Biochemist: The target is a cyclase/dehydrase from Alphaproteobacteria.

Target sequence: MFRYAVHRPLPFAVEDVFDLVADVERYPEFVPGWISARVVARSENAYGTDQTVRMRFLRQNFRTLTTLMPYEAIDVTASQPPFRRLTILWRFRRQENGSFVSLEFLCEMRSRTLQALLNRFGPEDVEAMISAFEHRAREILPRRA

Starting binder: SKEERKKRIYAMLKEAVALMSDNGGKGVTEEKYDKAADWVVKNASEEDEALYIYLAMKKLIEQ

Modelled complex:
């Protein structure tokens, strides 16, 4: 089991950061290692995503389920290969001058080898992921002041 | 033992190449896996093993 959590205070409205994270089809534009992403099977507060990711522990297509709790939480899950279980938990909290964003990444791979690579490189990759969102937000979102 | 460690690393390298290459490792010989496993055993501490397996895997995939 790999588990890693990161947190960022950001000078952007909760709603804007939430919408940035929820727009998964844009991830290939700015998230390192995201090659493609396509939303499938959409409903009001949930959607599936077919994506291709190339990271040091993962080079595969896979489908995730995303569940939205608007402006509070985004949960991403998968249980099909290459994962035994993938859970990505985004949490958003209002702050006086913006938002506080939390990302928790929990992942059990079906392959012991991929699990070992994930355990070694996962912290760096999760840090890079939230940093990519922070950088993108600074590029496209209005700051709170 | 060192021999048991090498057997495990050899198995991990074969699995990594199979899962992380476009062609499942077609063309990578048993001799190349053996030499790569030797390199990992010789150079990697227990803490660095995953890094060296990753590096060896990349070299095997790239040829």
């Amino acid at each position: 089991m790999f588990r890693y959590a990161v947190h960022r205070p950001l000078p952007f409205a909760v709603e804007d950061v939430f919408d940035l994270v929820a727009d998964v089809e844009r991830y290939p534009e700015f998230v390192p290692g995201w090659i493609s992403a396509r939303v499938v099977a959409r409903s009001e507060n949930a959607y599936g995503t077919d994506q291709t990711v190339r990271m040091r522990f993962l080079r595969q297509n896979f489908r995730t389920l995303t569940t939205l709790m608007p402006y509070e939480a985004i949960d991403v899950t998968a249980s099909q290969p290459p994962f035994r279980r993938l859970t990505i938990l985004w949490r958003f909290r209002r702050q006086e001058n913006g938002s506080f964003v939390s990302l928790e990444f929990l992942c059990e791979m079906r392959s012991r080898t991929l699990q070992a690579l994930l355990n070694r490189f996962g912290p760096e990759d999760v840090e890079a992921m939230i940093s990519a969102f922070e950088h993108r937000a600074r590029e496209i979102l209005p700051r709170r002041a | 033992s060192k021999e048991e460690r090498k057997k495990r690393i050899y198995a991990m390298l074969k699995e990594a190449v199979a899962l992380m290459s476009d062609n499942g490792g077609k063309g990578v010989t048993e001799e190349k896996y053996d030499k790569a496993a030797d390199w990992v055993v010789k150079n990697a501490s227990e803490e660095d093993e995953a890094l060296y397996i990753y590096l060896a895997m990349k070299k095997l995939i790239e040829q």

Every structure and outcome here is a computed prediction, not a measurement.

The first variant combines M12->R, L19->E, S21->A and A50->G in the binder. How does it fare?

Structural biologist: Computed binding goes down sharply, and no reliable bound arrangement emerges. In the starting design, our reference, binder M12, L19 and A50 rest against target T113, L114 and R120, respectively, while S21 makes no lasting contact. Losing nonpolar contact may hurt, but no mutation can be singled out.

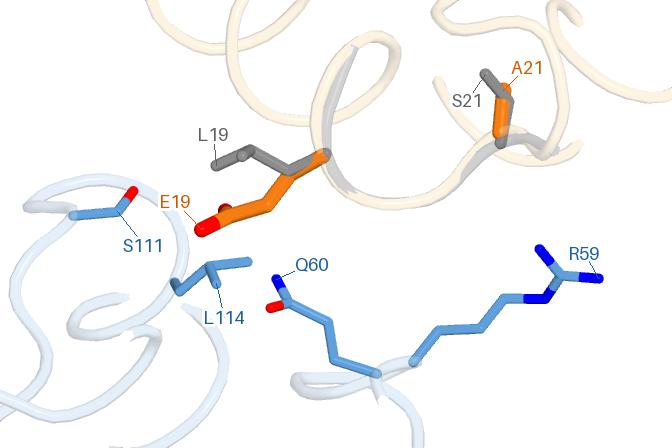
L19->E and S21->A are overlaid on the reference pose near target R59, Q60 and L114, with old side chains gray, new ones orange and target residues blue. In every panel, a dashed line is a polar contact in that particular model; the text goes by what most predictions agree on, which may be fewer bonds.

Biochemist: What about E15->V, A18->E, L19->A and Y54->D?

Structural biologist: That ranks far worse, with no dependable placement. Valine cannot make binder E15's hydrogen bonds to target S111 and T113, and aspartate lacks the ring that binder Y54 lays against target R56 and F121. Either could matter.

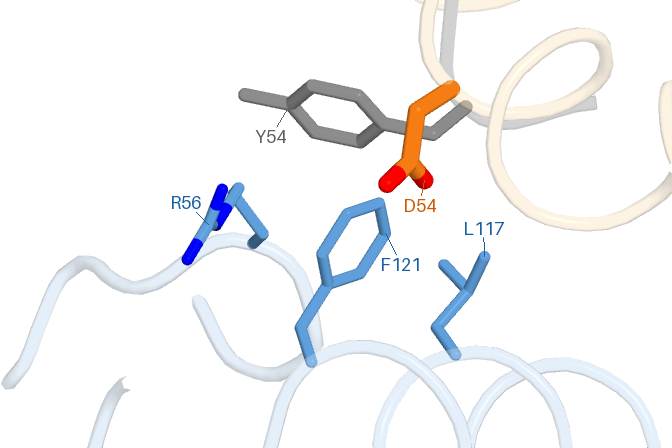
Y54->D is overlaid on the reference pose beside target R56, L117 and F121.

Biochemist: And E15->K, S21->T, D22->E and Y54->R?

Structural biologist: Predicted binding is greatly reduced, and the pose is uncertain. In the reference, binder D22 forms a salt bridge with target R59. The target face is rich in arginine, so added positive charge at binder positions 15 and 54 may be repelled.

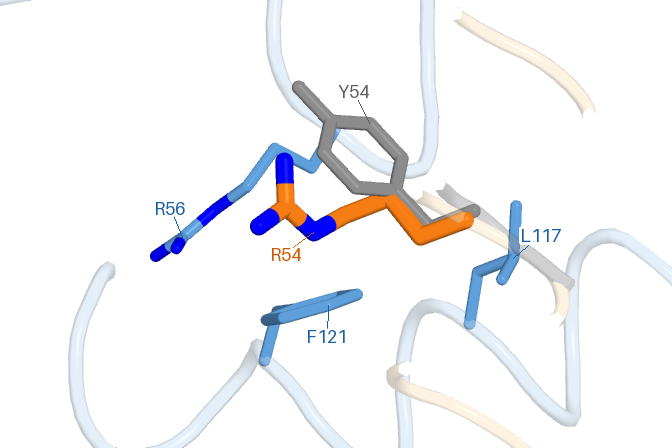
Y54->R is overlaid on the reference pose among target R56, L117 and F121.

Biochemist: How about E15->T, M20->I, A50->R and Y54->Q?

Structural biologist: The set is predicted to destabilize the complex severely, leaving no trustworthy pose. Binder M20 originally nestles among target F57, L58, R59 and L114, which branched isoleucine may fit poorly. An arginine at binder position 50 would also face target R120.

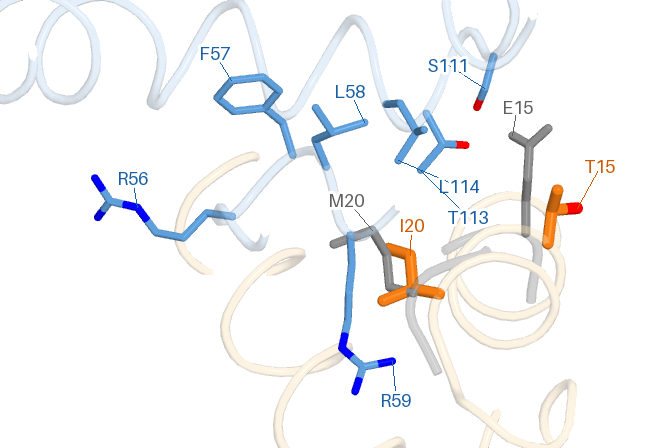
E15->T and M20->I are overlaid on the reference pose near target F57, R59, S111 and T113.

Biochemist: What does E30->D do alone?

Structural biologist: It ranks worse. This position in the binder's second helix has no steady contact with the target before or after, so the interface doesn't explain the drop.

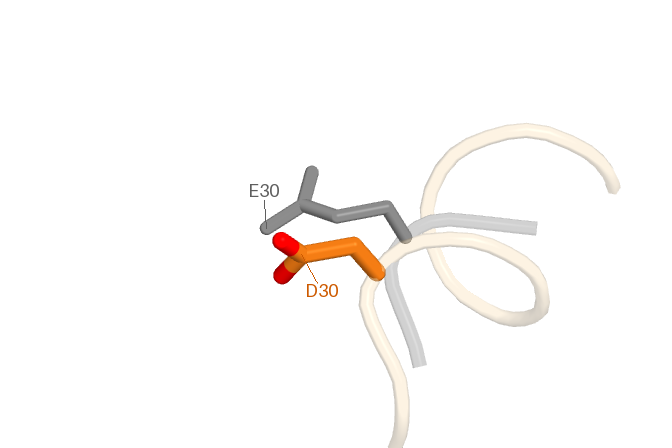
E30->D is shown with no target residue close enough to draw.

Biochemist: And L19->N, E30->D, A50->I and L51->D together?

Structural biologist: Predicted binding is improved, and this becomes the reference. In the binder's third helix, I50 reaches target A116 and L117 as well as R120. Binder D51 trades leucine's contact with target F121 for a salt bridge to R120, while binder N19 still touches target L114.

Elsewhere, binder D22 adds a salt bridge to target R54, and binder Y54 a hydrogen bond to target R56. Binder M20 leaves target L58 and R59 for R56. Fuller packing and charge pairing plausibly help, though the credit belongs to the set.

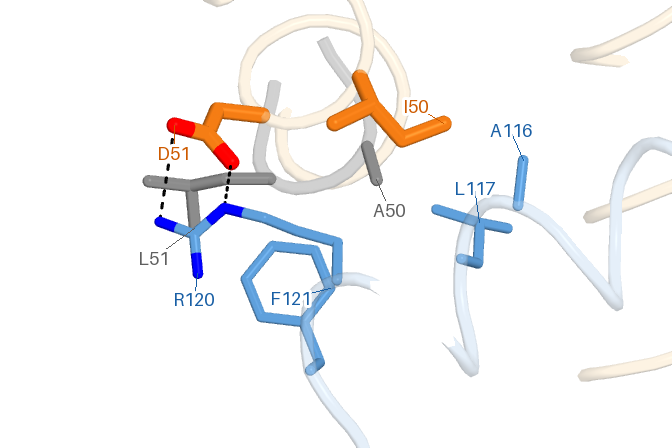
A50->I and L51->D are shown beside target A116, L117, R120 and F121.

Biochemist: From there, what about E15->N, A16->V, N19->M and D51->F?

Structural biologist: Computed binding goes down steeply, and the binder has no convincing placement. Phenylalanine cannot keep binder D51's salt bridge with target R120. Valine may also be crowded where binder A16 just grazes target T113, L114 and L117.

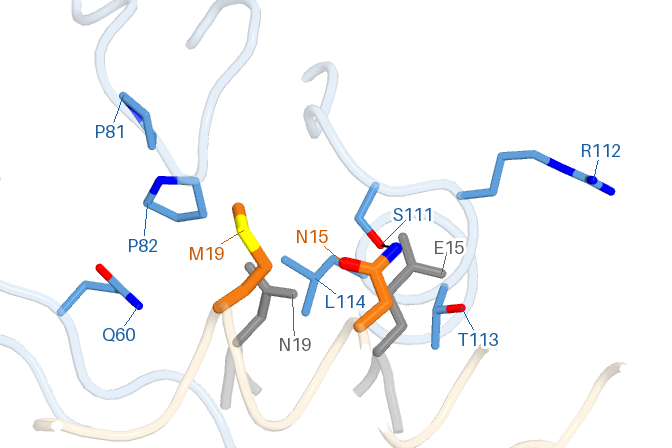
N19->M and E15->N are shown near target Q60, S111, T113 and L114.

Biochemist: What happens with I50->K?

Structural biologist: It is predicted to be highly damaging, with no reliable pose. Binder I50 sits against target A116, L117 and R120. Lysine presumably fails to suit because it brings positive charge to a largely nonpolar patch beside an arginine.

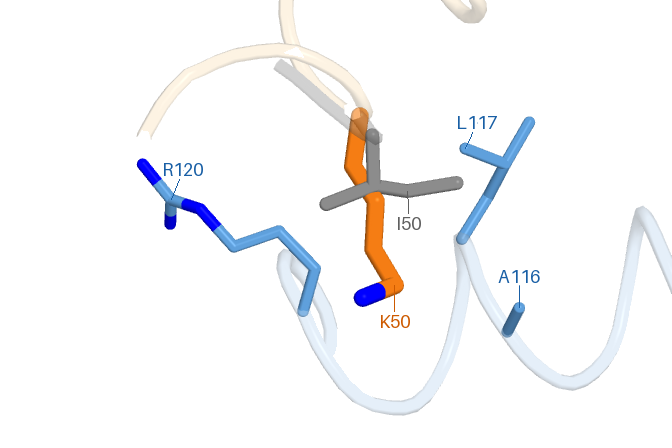
I50->K is shown facing target A116, L117 and R120.

Biochemist: And Y54->F?

Structural biologist: Predicted binding is reduced. The ring still meets target R56, L117 and F121, but the hydrogen bond to R56 disappears, and binder M20 loses touch with target L114. Tyrosine's hydroxyl appears useful in this reference.

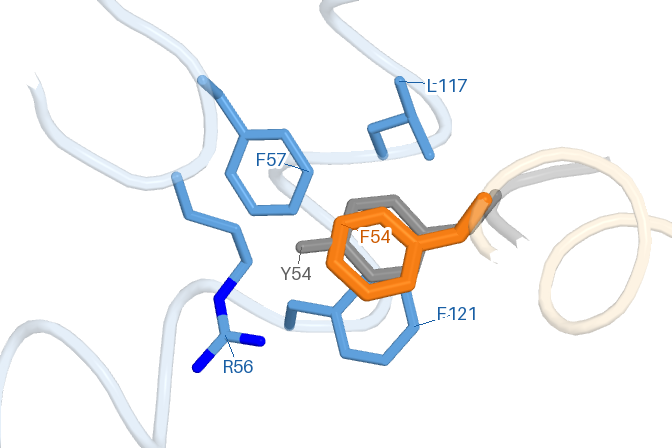
Y54->F is shown among target R56, F57, L117 and F121.

Biochemist: How does L55->K fare?

Structural biologist: It ranks better and is carried forward in the new reference. Neither side chain at this third-helix position holds a contact with the target, so the contacts offer no reason for the gain.

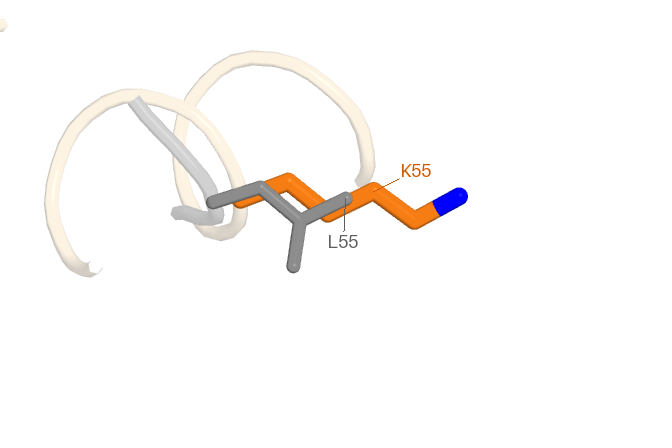
L55->K is shown without any target residue in drawing range.

Biochemist: What about I50->A?

Structural biologist: That is predicted to destabilize the complex substantially. Alanine keeps only target R120, giving up A116 and L117. Binder D51 leans closer against target R120, but binder Y54 loses target L117. This single mutation suggests that isoleucine's nonpolar bulk matters.

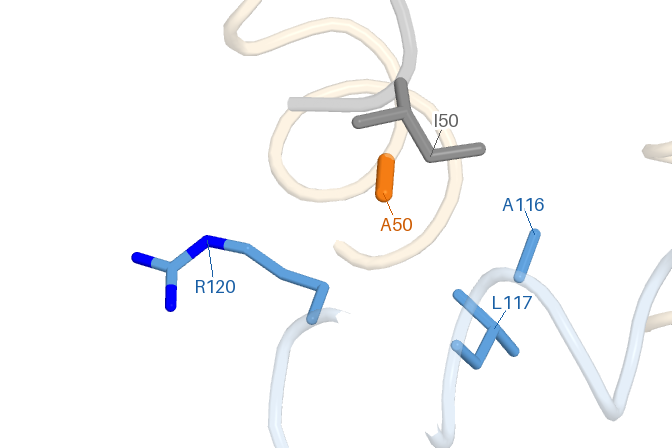
I50->A is shown next to target A116, L117 and R120.

Biochemist: And M20->I by itself?

Structural biologist: Computed binding goes down. Methionine, at the end of the binder's first helix, touches target R56, F57 and L114, whereas isoleucine retains only L114. Binder Y54 also loses its hydrogen bond to target R56. The branched side chain seems to lack methionine's reach.

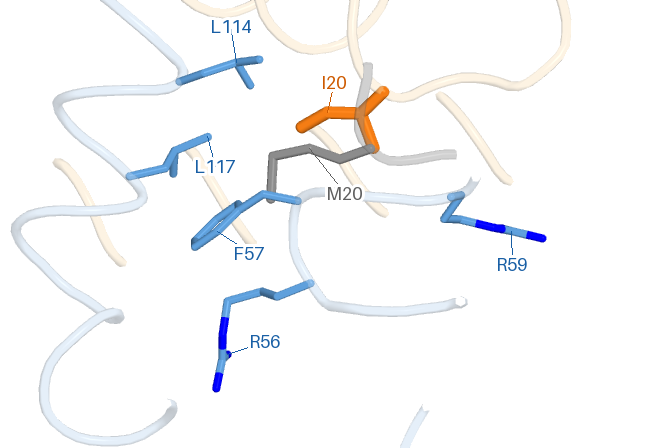
M20->I is shown near target R56, F57, R59 and L114.

Biochemist: What comes of E15->L, A16->R, M20->G and Y54->Q?

Structural biologist: They rank much worse, and the bound geometry is unresolved. Leucine cannot hydrogen-bond to target S111 and T113, arginine may crowd the space around binder A16, and the side chains of binder M20 and Y54 that met target R56 are gone. These effects can't be separated.

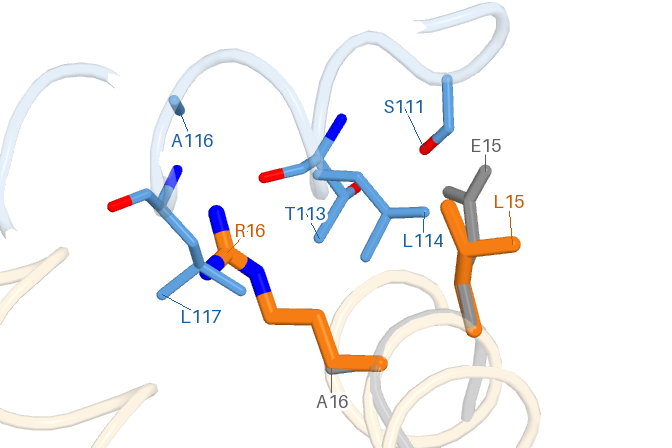
E15->L and A16->R are overlaid on the reference pose near target S111, T113, L114 and L117.

Biochemist: How about S21->L, D22->L and I50->V?

Structural biologist: Predicted binding is strongly reduced. Binder V50 keeps isoleucine's partners, but both loop leucines lie clear of the target, and binder D22's salt bridges to target R54 and R59 vanish. Binder M20 also loses target R56 and L114. New contacts, from binder N19 to target Q60 and binder M57 to target F57, apparently don't compensate.

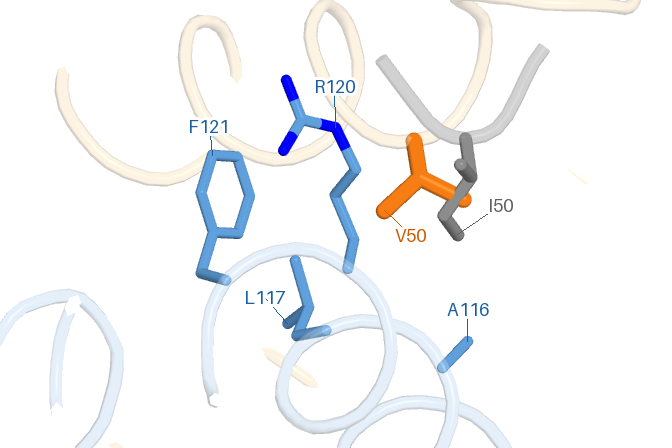
I50->V is shown against target A116, L117, R120 and F121.

Biochemist: And E15->D, M20->G and D22->E?

Structural biologist: The combination is predicted to be advantageous and becomes the reference. Binder D15 keeps the hydrogen bonds to target S111 and T113 and adds one to the T113 backbone. Binder G20 and E22 give up methionine's packing and aspartate's salt bridges, and instead form backbone-to-backbone hydrogen bonds with target R59, which E22 also lies against.

The backbones of binder M12 and N19 gain hydrogen bonds to target T113 and Q60, respectively, and binder A16 settles against target T113. Binder Y54 loses its hydrogen bond to target R56 and its contact with L117. Glycine may let the loop approach the target's strand, but M20->G and D22->E each appeared in poorer variants, so context seems to matter.

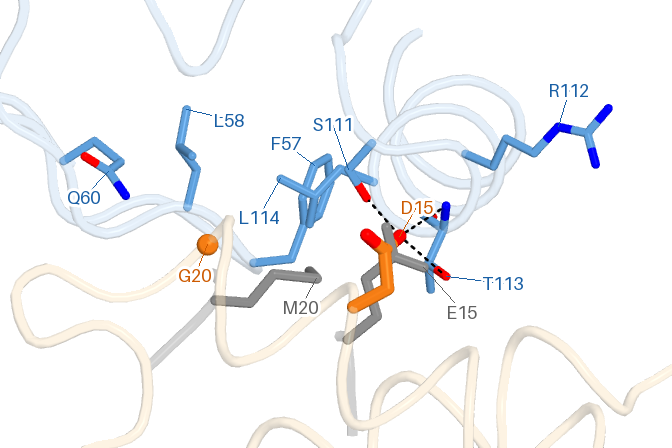
E15->D and M20->G are shown near target F57, Q60, S111 and T113.

Biochemist: What about D15->E, A16->L, I50->D and D51->I?

Structural biologist: Computed binding goes down a long way, without a credible pose. Binder position 50 now brings charge to target A116 and L117, while position 51 can no longer pair with target R120. Larger side chains at binder positions 15 and 16 may also crowd target T113.

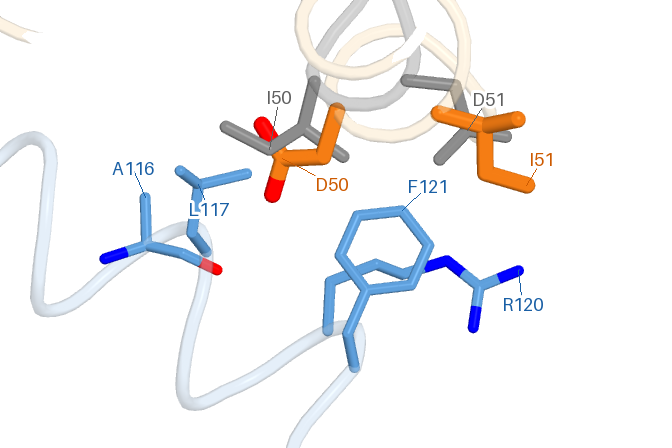
I50->D and D51->I are shown beside target A116, L117, R120 and F121.

Biochemist: And E22->F?

Structural biologist: Predicted binding is essentially unchanged, so the reference keeps E22. Phenylalanine preserves the backbone hydrogen bond and contact with target R59, and also touches target T52 and Q60. In this pose, the backbone seems to matter more than the charge.

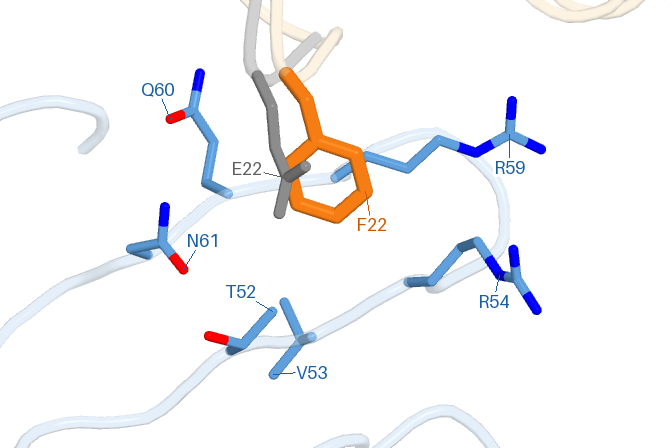
E22->F is shown near target T52, R54, R59 and Q60.

Biochemist: Which design is best overall?

Structural biologist: The current reference, carrying E15->D, L19->N, M20->G, D22->E, E30->D, A50->I, L51->D and L55->K. It ranks far better than the start, and its interface is predicted with confidence.

Final binder: SKEERKKRIYAMLKDAVANGSENGGKGVTDEKYDKAADWVVKNASEEDEIDYIYKAMKKLIEQ

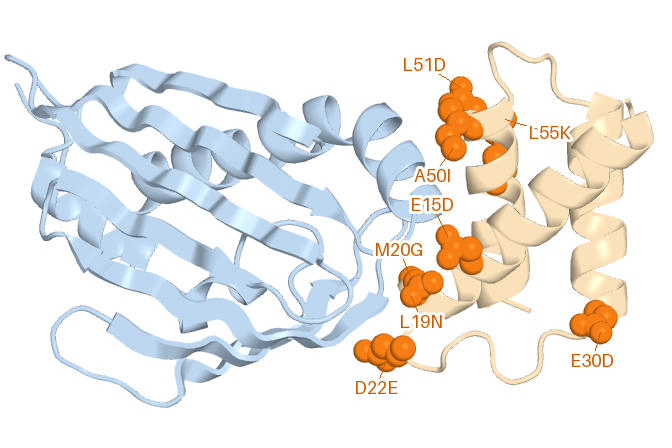
The whole complex shows the target in pale blue, the binder in pale orange and side chains differing from the start as orange spheres.

Biochemist: So what does this target want from a binder?

Structural biologist: The predictions favor a branched nonpolar side chain at binder position 50, against target A116, L117 and R120. Isoleucine there has the clearest support, since alanine and lysine each rank far worse. Beside it, the best design pairs binder D51 with target R120 and sets binder Y54's ring against target R56 and F121.

In the first helix, they favor a short hydrogen-bond acceptor at position 15 for target S111 and T113, a small residue at 16, and asparagine at 19 near target L114, although these were only varied in combinations. Binder residues 19 to 22 use their backbone to engage target R59 and Q60, with glycine at 20 and either glutamate or phenylalanine at 22. Further along, binder M57 meets target F57, while binder I61 touches target R59 and binder E62 forms a salt bridge with it.

The predictions argue against shrinking or charging position 50, isoleucine at 20 and, more tentatively, removing the aromatic ring at 54 or the acid at 51.